Q: The target is a bacterial type II toxin-antitoxin system RelE/ParE family toxin: MPRLVYLAAAQRDPLAILDYIIRESGSLAVGGAFVDRLQAHCEKLASLPGTMGRARPELLPDIRSSAYGSYVIFFRYRDEALEIVNVLEGHRDIESMFGQPPPD

The starting antibody Fv, with heavy (HC) and light (LC) chains each numbered sequentially, is: VH: EVQLVESGGGLIQPGGSLRLSCAASGLTYSNPASSWVRQAPGKGLEWVSVIISPSDIYYADSVKGRFTISRDNSKNTLYLQMNSLRAEDTAVYYCARRDFDGESWGQGTLVTVSS VL: DIQMTQSPSSLSASVGDRVTITCQASQDSIDILNWYQQKPGKAPKLLIYDADILQTGVPSRFSGSGSGTDFTFTISSLQPEDIATYYCQQEFNDQHTFGQGTRLEIK

Structure prediction before any mutation:
């Protein structure tokens, strides 16, 4: 089974998510519980056989996504790892956050 | 607490169109994952569509090409545009919103497709 | 479409009984498997998210387990208010399919 790896942006994303949920719900407990469940879901994705999620070649060639609540987990299979690239709120401008190539 | 109210259901002939609305109130969240689920009289639940983001919109095969989910964040309202309606589309249509602390459902709106 | 098969289709049990409902997917890999309760005349209610995560406000007698294609929903001690139809739902890629439902009645 591939090991789970969080890339740099994905290491920061849970804190940003926690801050957002605390602001919106007024509750550290609600935010903490959601982040814990999100992390457990990422571990489940890495533990299951086969290729998980939906391919997102329009974002990057090897990126896949899986929804969790109102968030989307972006990940890729690399060597023997499932690499979490980002976890983003689903209504954000996803394409701009992955940095589309600039026009010539 | 979020309250969801569906509207726009009614009686329509086959081949007709309806637009369902789902208005949310009491909401401070900006962009929850939102879905439509229907239930024909006496039958089970059938997922219809979900919108998670502008690029993450999915449909059940039975409605693909005929139904379009959308939302207007400024009005906090979810829509389902239903075209080319068929008798088998007759159902109570529920909207649901999922966020980080749970899932809220409306009470449903009845759509009847009959000549 | 992915098919979700629940067993049994209907069930009659006594107050205090342990009730078990199973859900089997037609594919080996399930991203998220949820359990819903629908009481007569009401909208569905999410009880269990992602196989085993009990939702806030849901009594602890409800639980879920399983992975892959085989999932189990359990009520440890049936109560009169648990009369409902129960549905599994899987969320896998572009399919958010419900099982056919299990109607639970009290003897």
């Amino acid at each position: 089974m591939p090991r789970l790896v969080y890339l740099a942006a994905a290491q920061r994303d849970p804190l940003a998510i926690l801050d957002y949920i605390i602001r919106e719900s007024g509750s550290l407990a609600v935010g903490g519980a959601f982040v814990d469940r999100l992390q457990a879901h990422c571990e489940k994705l890495a533990s299951l056989p086969g290729t998980m999620g939906r391919a997102r070649p329009e974002l990057l060639p090897d990126i896949r996504s899986s929804a969790y609540g109102s968030y989307v987990i972006f990940f890729r299979y690399r060597d023997e790892a499932l690499e979490i690239v980002n976890v983003l709120e689903g209504h954000r401008d996803i394409e701009s956050m992955f940095g589309q190539p600039p026009p010539d | 607490e979020v309250q969801l109210v569906e509207s726009g259901g009614g009686l329509i002939q086959p081949g007709g169109s309806l637009r369902l609305s789902c208005a949310a109130s009491g909401l401070t969240y900006s962009n929850p994952a939102s879905s439509w689920v229907r239930q024909a009289p006496g039958k089970g639940l059938e997922w219809v569509s979900v919108i998670i983001s502008p690029s993450d919109i999915y449909y059940a095969d039975s409605v693909k090409g005929r139904f379009t989910i959308s939302r207007d964040n400024s009005k906090n309202t979810l829509y389902l545009q239903m075209n080319s309606l068929r008798a088998e589309d007759t159902a109570v249509y529920y909207c649901a919103r999922r966020d980080f602390d749970g899932e809220s459902w409306g009470q449903g709106t009845l759509v009847t497709v009959s000549s | 479409d992915i098919q979700m098969t629940q067993s049994p289709s209907s069930l009659s049990a006594s107050v205090g009984d342990r009730v078990t409902i199973t859900c089997q997917a037609s594919q080996d890999s399930i991203d998220i498997l949820n359990w819903y309760q629908q009481k007569p005349g009401k909208a569905p209610k999410l009880l269990i998210y992602d196989a085993d995560i009990l939702q806030t406000g849901v009594p602890s007698r409800f639980s879920g387990s399983g992975s892959g294609t085989d999932f189990t929903f359990t009520i440890s001690s049936l109560q009169p208010e648990d009369i409902a139809t129960y549905y599994c739902q899987q969320e896998f890629n572009d399919q958010h399919t419900f099982g056919q439902g299990t109607r639970l009645e009290i003897k």

A: All structures and outcomes here come from computational prediction, not from measurement.

Q: The first step makes HC Y29Q, HC I52E, LC I30A and LC N93S. HC Y29 rests against target E24, LC N93 hydrogen-bonds to target R54's backbone, and both isoleucines only graze the toxin. Does this strengthen the binder's hold?

A: No, predicted binding stays roughly where it was, so the start remains the incumbent. The pose shifts, HC Q29 hydrogen-bonds to target S70, and LC S93 loses contact. Gains and losses may cancel.

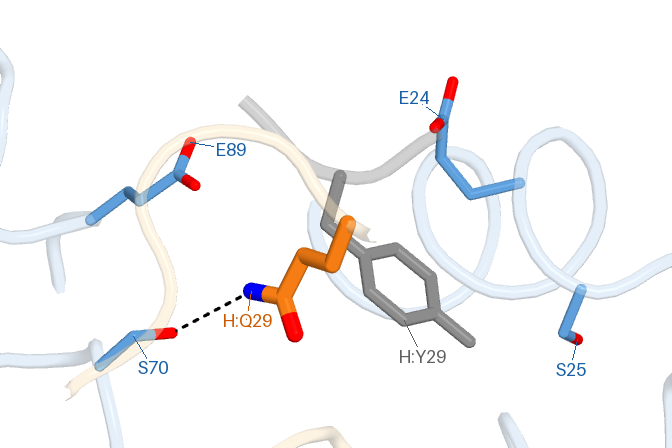
HC Y29Q, with the old side chain gray, the new one orange, and target E24, S25, S70 and E89 blue. Throughout, dashed lines are the polar contacts of just the one model drawn; the text goes by what most predictions agree on, which may be fewer bonds.

Q: LC I32, in CDR-L1, lies against target H41. Does the antibody bind better with LC I32L?

A: Yes, better in the prediction, and this becomes the incumbent. Leucine keeps target H41 and adds Y68. Branching farther from the backbone probably lets an equally large hydrophobic side chain reach both rings.

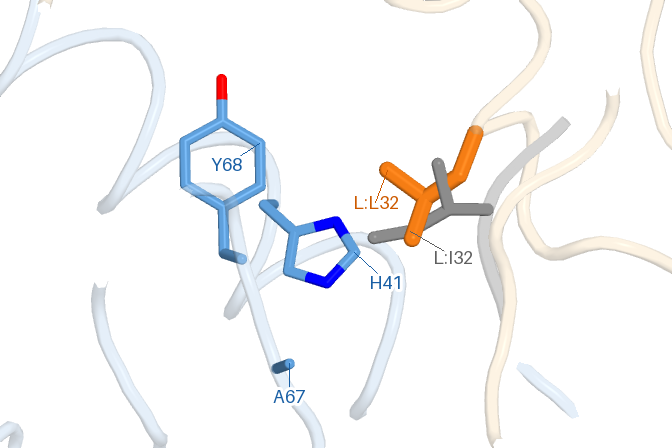
LC I32L beside target H41, A67 and Y68.

Q: HC Y29 now contacts target Y20, E24 and S70, and HC I52 meets target A67 and S70. HC T28 and LC D28 are peripheral. How do HC T28S, Y29L and I52F with LC D28S alter recognition?

A: Predicted recognition worsens. HC L29 keeps only target Y20, HC F52 keeps only target A67, and neither serine engages. Poorer packing around target S70 may contribute, though no substitution is isolated.

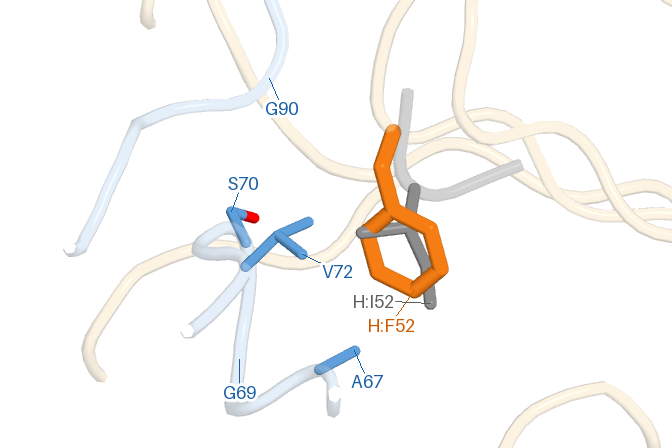
HC I52F among target A67, G69, S70, V72 and G90.

Q: HC S30 hydrogen-bonds to target Y20, HC D56 pairs with target R54 and R56, HC F100 nestles among target Y20, I21, E24, S25 and V30, and LC D31 brushes target K44. Does combining HC S30G, D56S and F100R with LC D31E lose affinity?

A: Yes, predicted affinity falls sharply, and no reliable pose emerges. Putting a charge into a largely hydrophobic site while removing salt bridges is a plausible cause.

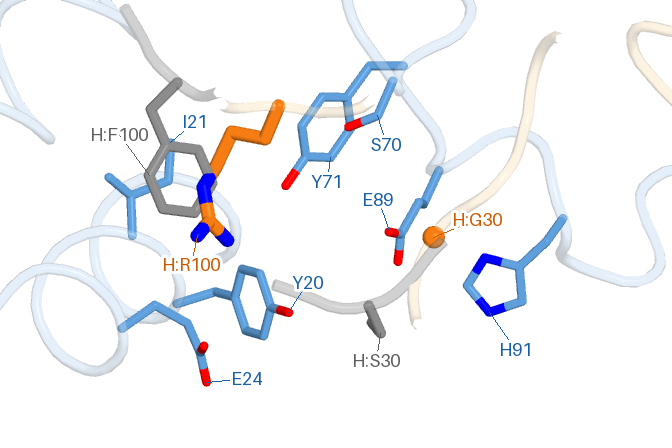
HC F100R and S30G near target Y20, I21, E24 and H91.

Q: HC R98, in CDR-H3, leans on target G69. Is HC R98G a gain, a loss or neutral for binding?

A: A predicted loss. Glycine makes no lasting contact, and HC N31 loses its hydrogen bond to target H91. The arginine may brace the surrounding loops, which flexible glycine cannot.

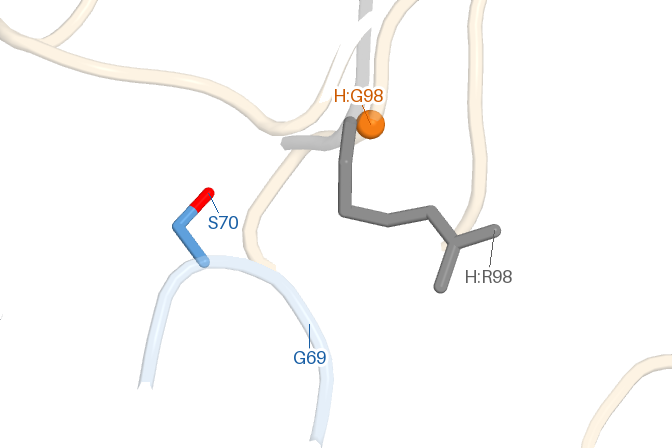
HC R98G beside target G69 and S70.

Q: HC D56, in CDR-H2, forms salt bridges with target R54 and R56. Briefly, what is the expected effect of HC D56I?

A: It is expected to diminish binding. Isoleucine reaches target V72, but the salt bridges vanish, as do HC S55's hydrogen bonds to those arginines. Hydrophobic contact apparently cannot replace a negative charge here.

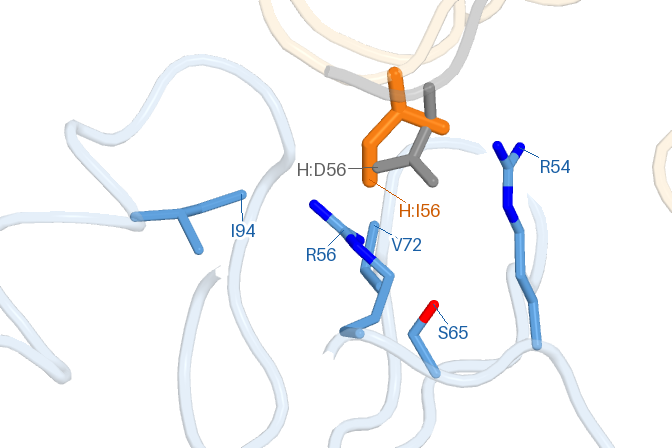
HC D56I with target R54, R56 and V72.

Q: The next step combines HC Y29E, D56S and Y58L. The first tyrosine touches target Y20, E24 and S70, the aspartate holds the arginine pair, and the second tyrosine hydrogen-bonds to target R54. Does this strengthen the hold?

A: No, predicted binding gets weaker. HC L58 lies against target R54, but HC E29 and S56 hardly engage. Lost salt bridges and an acid placed near target E24 could both contribute.

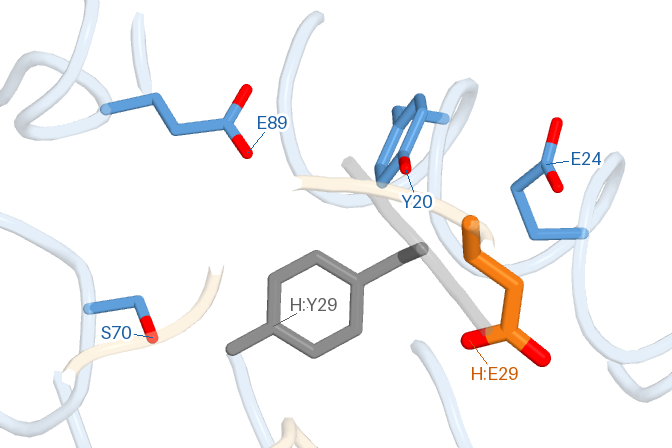
HC Y29E near target Y20, E24, S70 and E89.

Q: HC S53 sits against target G90, LC D31 skims target K44, and LC F92 skims target M52 and S66. Is binding better with HC S53Q, LC D31Q and LC F92Q?

A: No, it is predicted to be far worse. HC Q53 adds target V72 and LC Q31 reaches target L45 and S66, but LC Q92 disengages. CDR-H1 loses hydrogen bonds to target Y20 and H91, suggesting that the new contacts cost fit elsewhere.

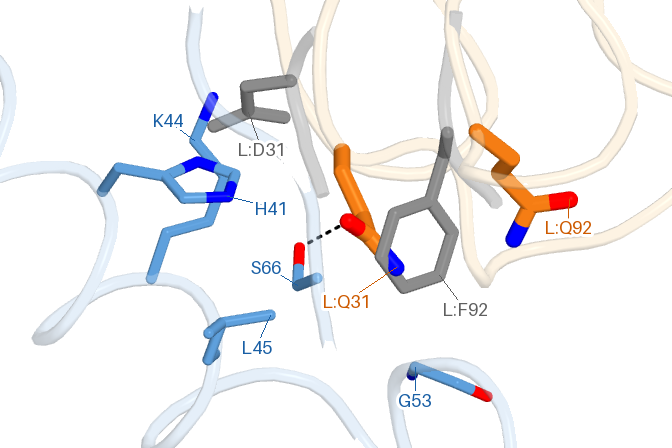
LC D31Q and F92Q near target K44, L45 and S66, with the old binder laid onto the new pose.

Q: How do HC Y29E, S53Y and F100V with LC Y49L alter recognition? HC Y29 and F100 share the target helix around Y20, HC S53 meets target G90, and framework residue LC Y49 hydrogen-bonds to target R37.

A: Predicted recognition worsens greatly, leaving no trustworthy pose to inspect. Stripping aromatic rings from the helical surface, or crowding target G90 with a new one, might be responsible.

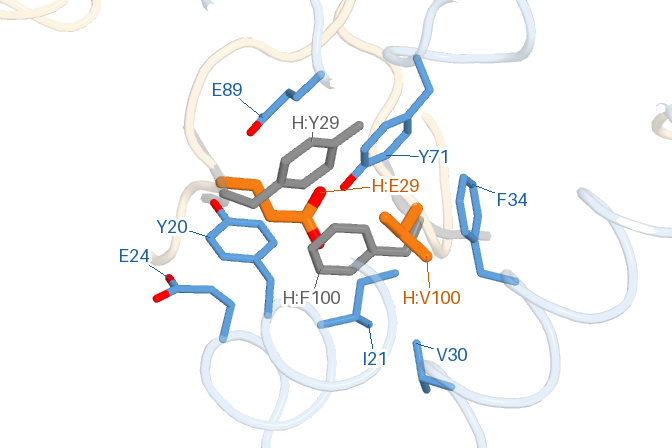
HC F100V and Y29E laid onto the earlier design's pose, near target Y20, I21, E24, V30 and F34.

Q: HC P32 grazes target S70, while LC S29 and D94 have no stable partners. Does the variant with HC P32N, LC S29T and LC D94E lose affinity?

A: No, it gains predicted affinity, and all three join the incumbent. LC E94, in CDR-L3, forms a salt bridge with target R54 and a hydrogen bond to target A67's backbone. HC N32 and LC T29 add no contacts, but HC N31 gains target Y20, Y71 and E89. Glutamate's longer reach and a loop freed from proline could each help.

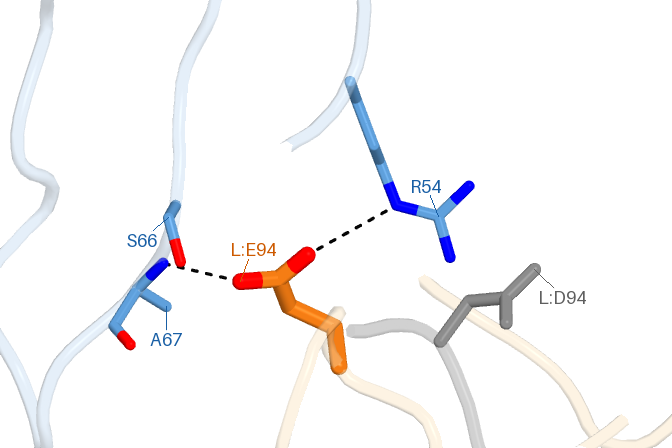
LC D94E with target R54, S66 and A67.

Q: HC Y29 touches target E24, HC Y58 meets target R54, HC F100 fills its helical site, and LC F92 covers target L45 and M52. Is HC Y29W, Y58F and F100A with LC F92I a gain, a loss or neutral?

A: A large predicted loss. HC W29 spreads along the helix and HC F58 keeps target R54, but HC A100 packs against only target I21 and F34. LC I92 nearly disengages, and LC E94 loses its salt bridge. Tryptophan seemingly cannot make up for the two phenylalanines removed.

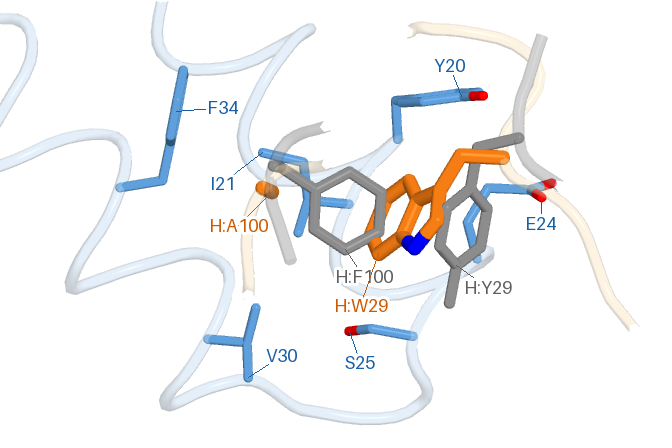
HC F100A and Y29W among target Y20, I21, E24, S25, V30 and F34.

Q: HC D101, in CDR-H3, has no consistent target contact. What is the expected effect of HC D101L?

A: Essentially no effect on binding is expected, so the incumbent stays. Leucine reaches target V30, but that contact may be too peripheral to matter.

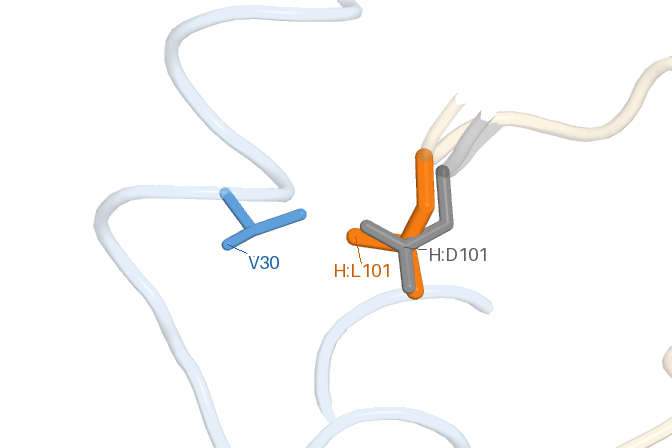
HC D101L beside target V30.

Q: HC A33, in CDR-H1, rests on target S70. Does HC A33R strengthen the hold?

A: No, predicted binding stays about level, and the substitution is set aside. Arginine keeps target S70 and hydrogen-bonds to target G69's backbone. The cost of immobilising a long, charged side chain may offset that bond.

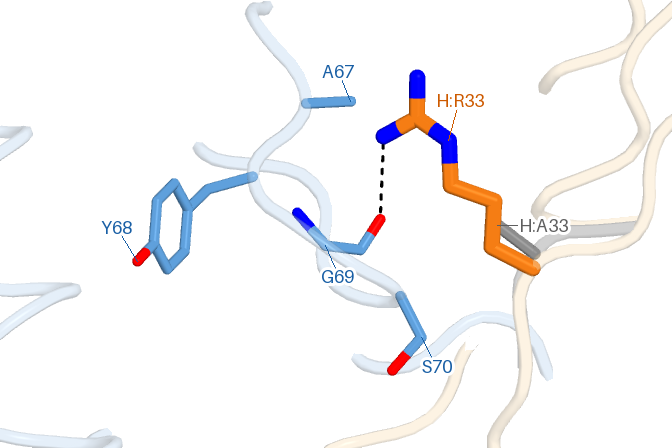
HC A33R along target A67, Y68, G69 and S70.

Q: HC N31 contacts target Y20 and E89 and hydrogen-bonds to target Y71 and H91. Is binding better with HC N31G?

A: No, worse in the prediction. Glycine only skims this surface, although framework residue HC N73 picks up target H91. Asparagine's compact amide probably supplies both the shape and the hydrogen bonding this polar patch favors.

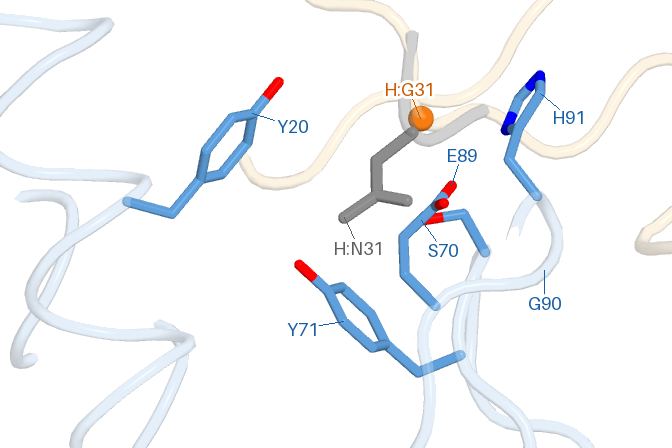
HC N31G near target Y20, Y71, E89 and H91.

Q: LC L32 touches target H41 and Y68. How does LC L32F alter recognition?

A: Modelled recognition worsens greatly. Phenylalanine keeps target H41 but loses Y68, while LC D28 and I30 lose packing against target L48 and H41, respectively. The rigid ring is probably too bulky and unsettles CDR-L1.

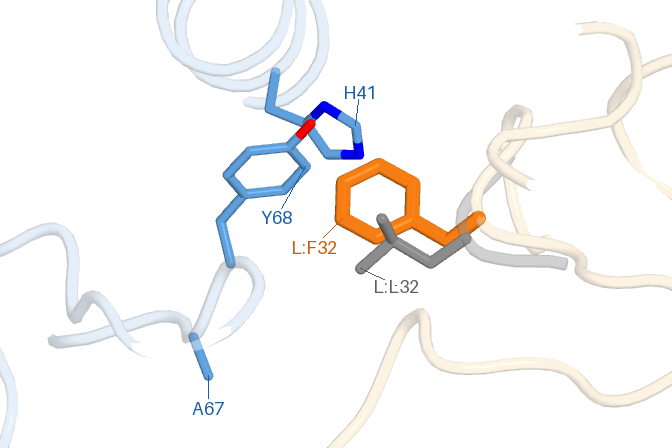
LC L32F beside target H41, A67 and Y68.

Q: HC Y58 meets target R54, HC F100 occupies the helical site, LC D28 touches target L48, and LC L32 spans target H41 and Y68. Does combining HC Y58M and F100Y with LC D28K and L32P lose affinity?

A: Yes, much predicted affinity is lost. HC Y100 preserves the ring's contacts, but HC M58 and LC K28 scarcely reach the toxin, and LC P32 keeps only target Y68. LC D31 also loses its salt bridge to target K44. Proline may distort CDR-L1, though this step cannot single it out.

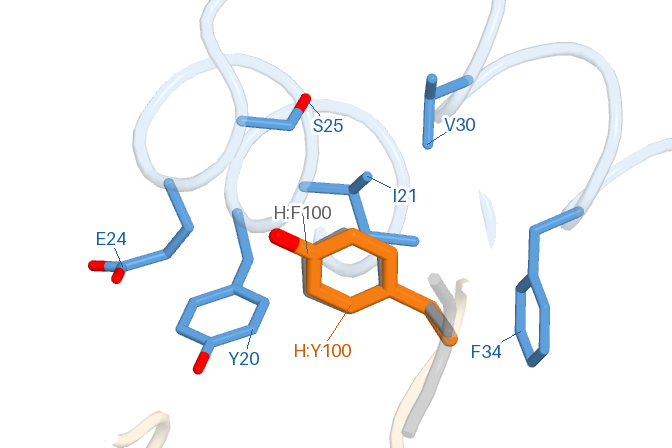
HC F100Y among target Y20, I21, E24, S25, V30 and F34.

Q: The incumbent's LC D31 pairs with target K44. Is LC D31E alone a gain, a loss or neutral?

A: Neutral in the prediction, so aspartate stays. Glutamate keeps the salt bridge, presumably because the flexible lysine accommodates either length.

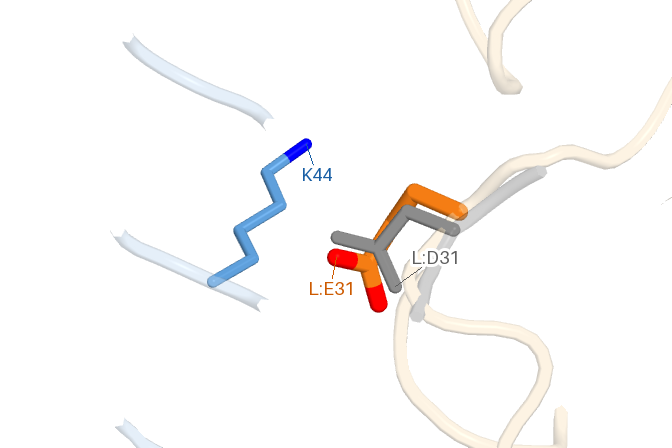
LC D31E beside target K44.

Q: HC A33 rests on target S70, and LC D50, in CDR-L2, hydrogen-bonds to target Y68. HC D101 and LC H96 lack stable contacts. What is the expected effect of HC A33R and D101L with LC D50E and H96Y?

A: They are expected to enhance binding, and all are kept. LC E50 retains target Y68 and adds a salt bridge to target R37. HC R33 covers target G69 and S70, while HC L101 and LC Y96 only brush target V30 and A67, respectively. LC E94 loses its salt bridge. Both HC substitutions are neutral alone, which points toward the LC pair, perhaps glutamate's reach, but a joint effect remains possible.

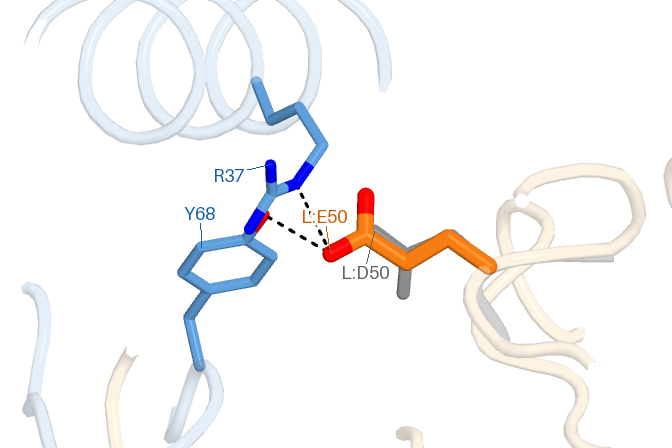
LC D50E with target R37 and Y68.

Q: Which design is best overall?

A: This last incumbent, predicted to bind far better than the start. It carries HC P32N, A33R and D101L, with LC S29T, I32L, D50E, D94E and H96Y.

Its sequence is: VH: EVQLVESGGGLIQPGGSLRLSCAASGLTYSNNRSSWVRQAPGKGLEWVSVIISPSDIYYADSVKGRFTISRDNSKNTLYLQMNSLRAEDTAVYYCARRDFLGESWGQGTLVTVSS VL: DIQMTQSPSSLSASVGDRVTITCQASQDTIDLLNWYQQKPGKAPKLLIYEADILQTGVPSRFSGSGSGTDFTFTISSLQPEDIATYYCQQEFNEQYTFGQGTRLEIK

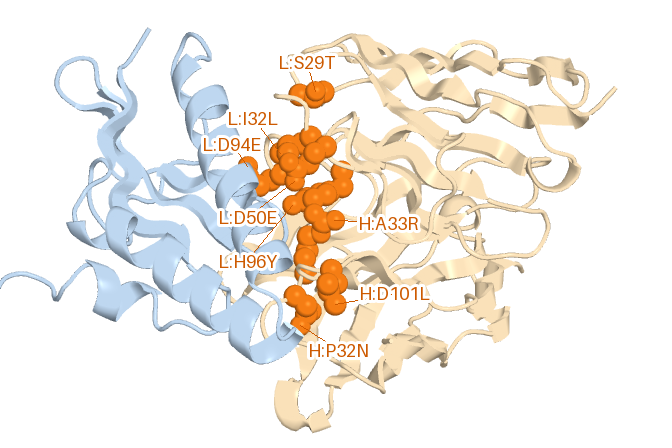
The final complex, with the target pale blue, the binder pale orange, and side chains that differ from the start as orange spheres.

Q: What does this target want from a binder?

A: The predictions favor well-fitted hydrophobic side chains against its helices: an aromatic ring at HC 100 for target Y20, I21 and V30, leucine at LC 32 for target H41 and Y68, and phenylalanine at LC 92 for target L45, L48 and nearby M52. The case for both rings rests on combined substitutions.

They also favor acids facing its basic residues: HC D56 for target R54 and R56, either acid at LC 31 for target K44, and LC E50 for target R37. Polar contacts complete the interface, with HC S30 and N31 bonding to target Y20 and Y71, and LC E94 to target A67's backbone.

They disfavor glycine at HC 31 or 98, losing the charge at HC 56, phenylalanine at LC 32, and combinations that remove the ring at HC 100. An extra contact alone, as at HC 33 or 101, need not improve predicted binding.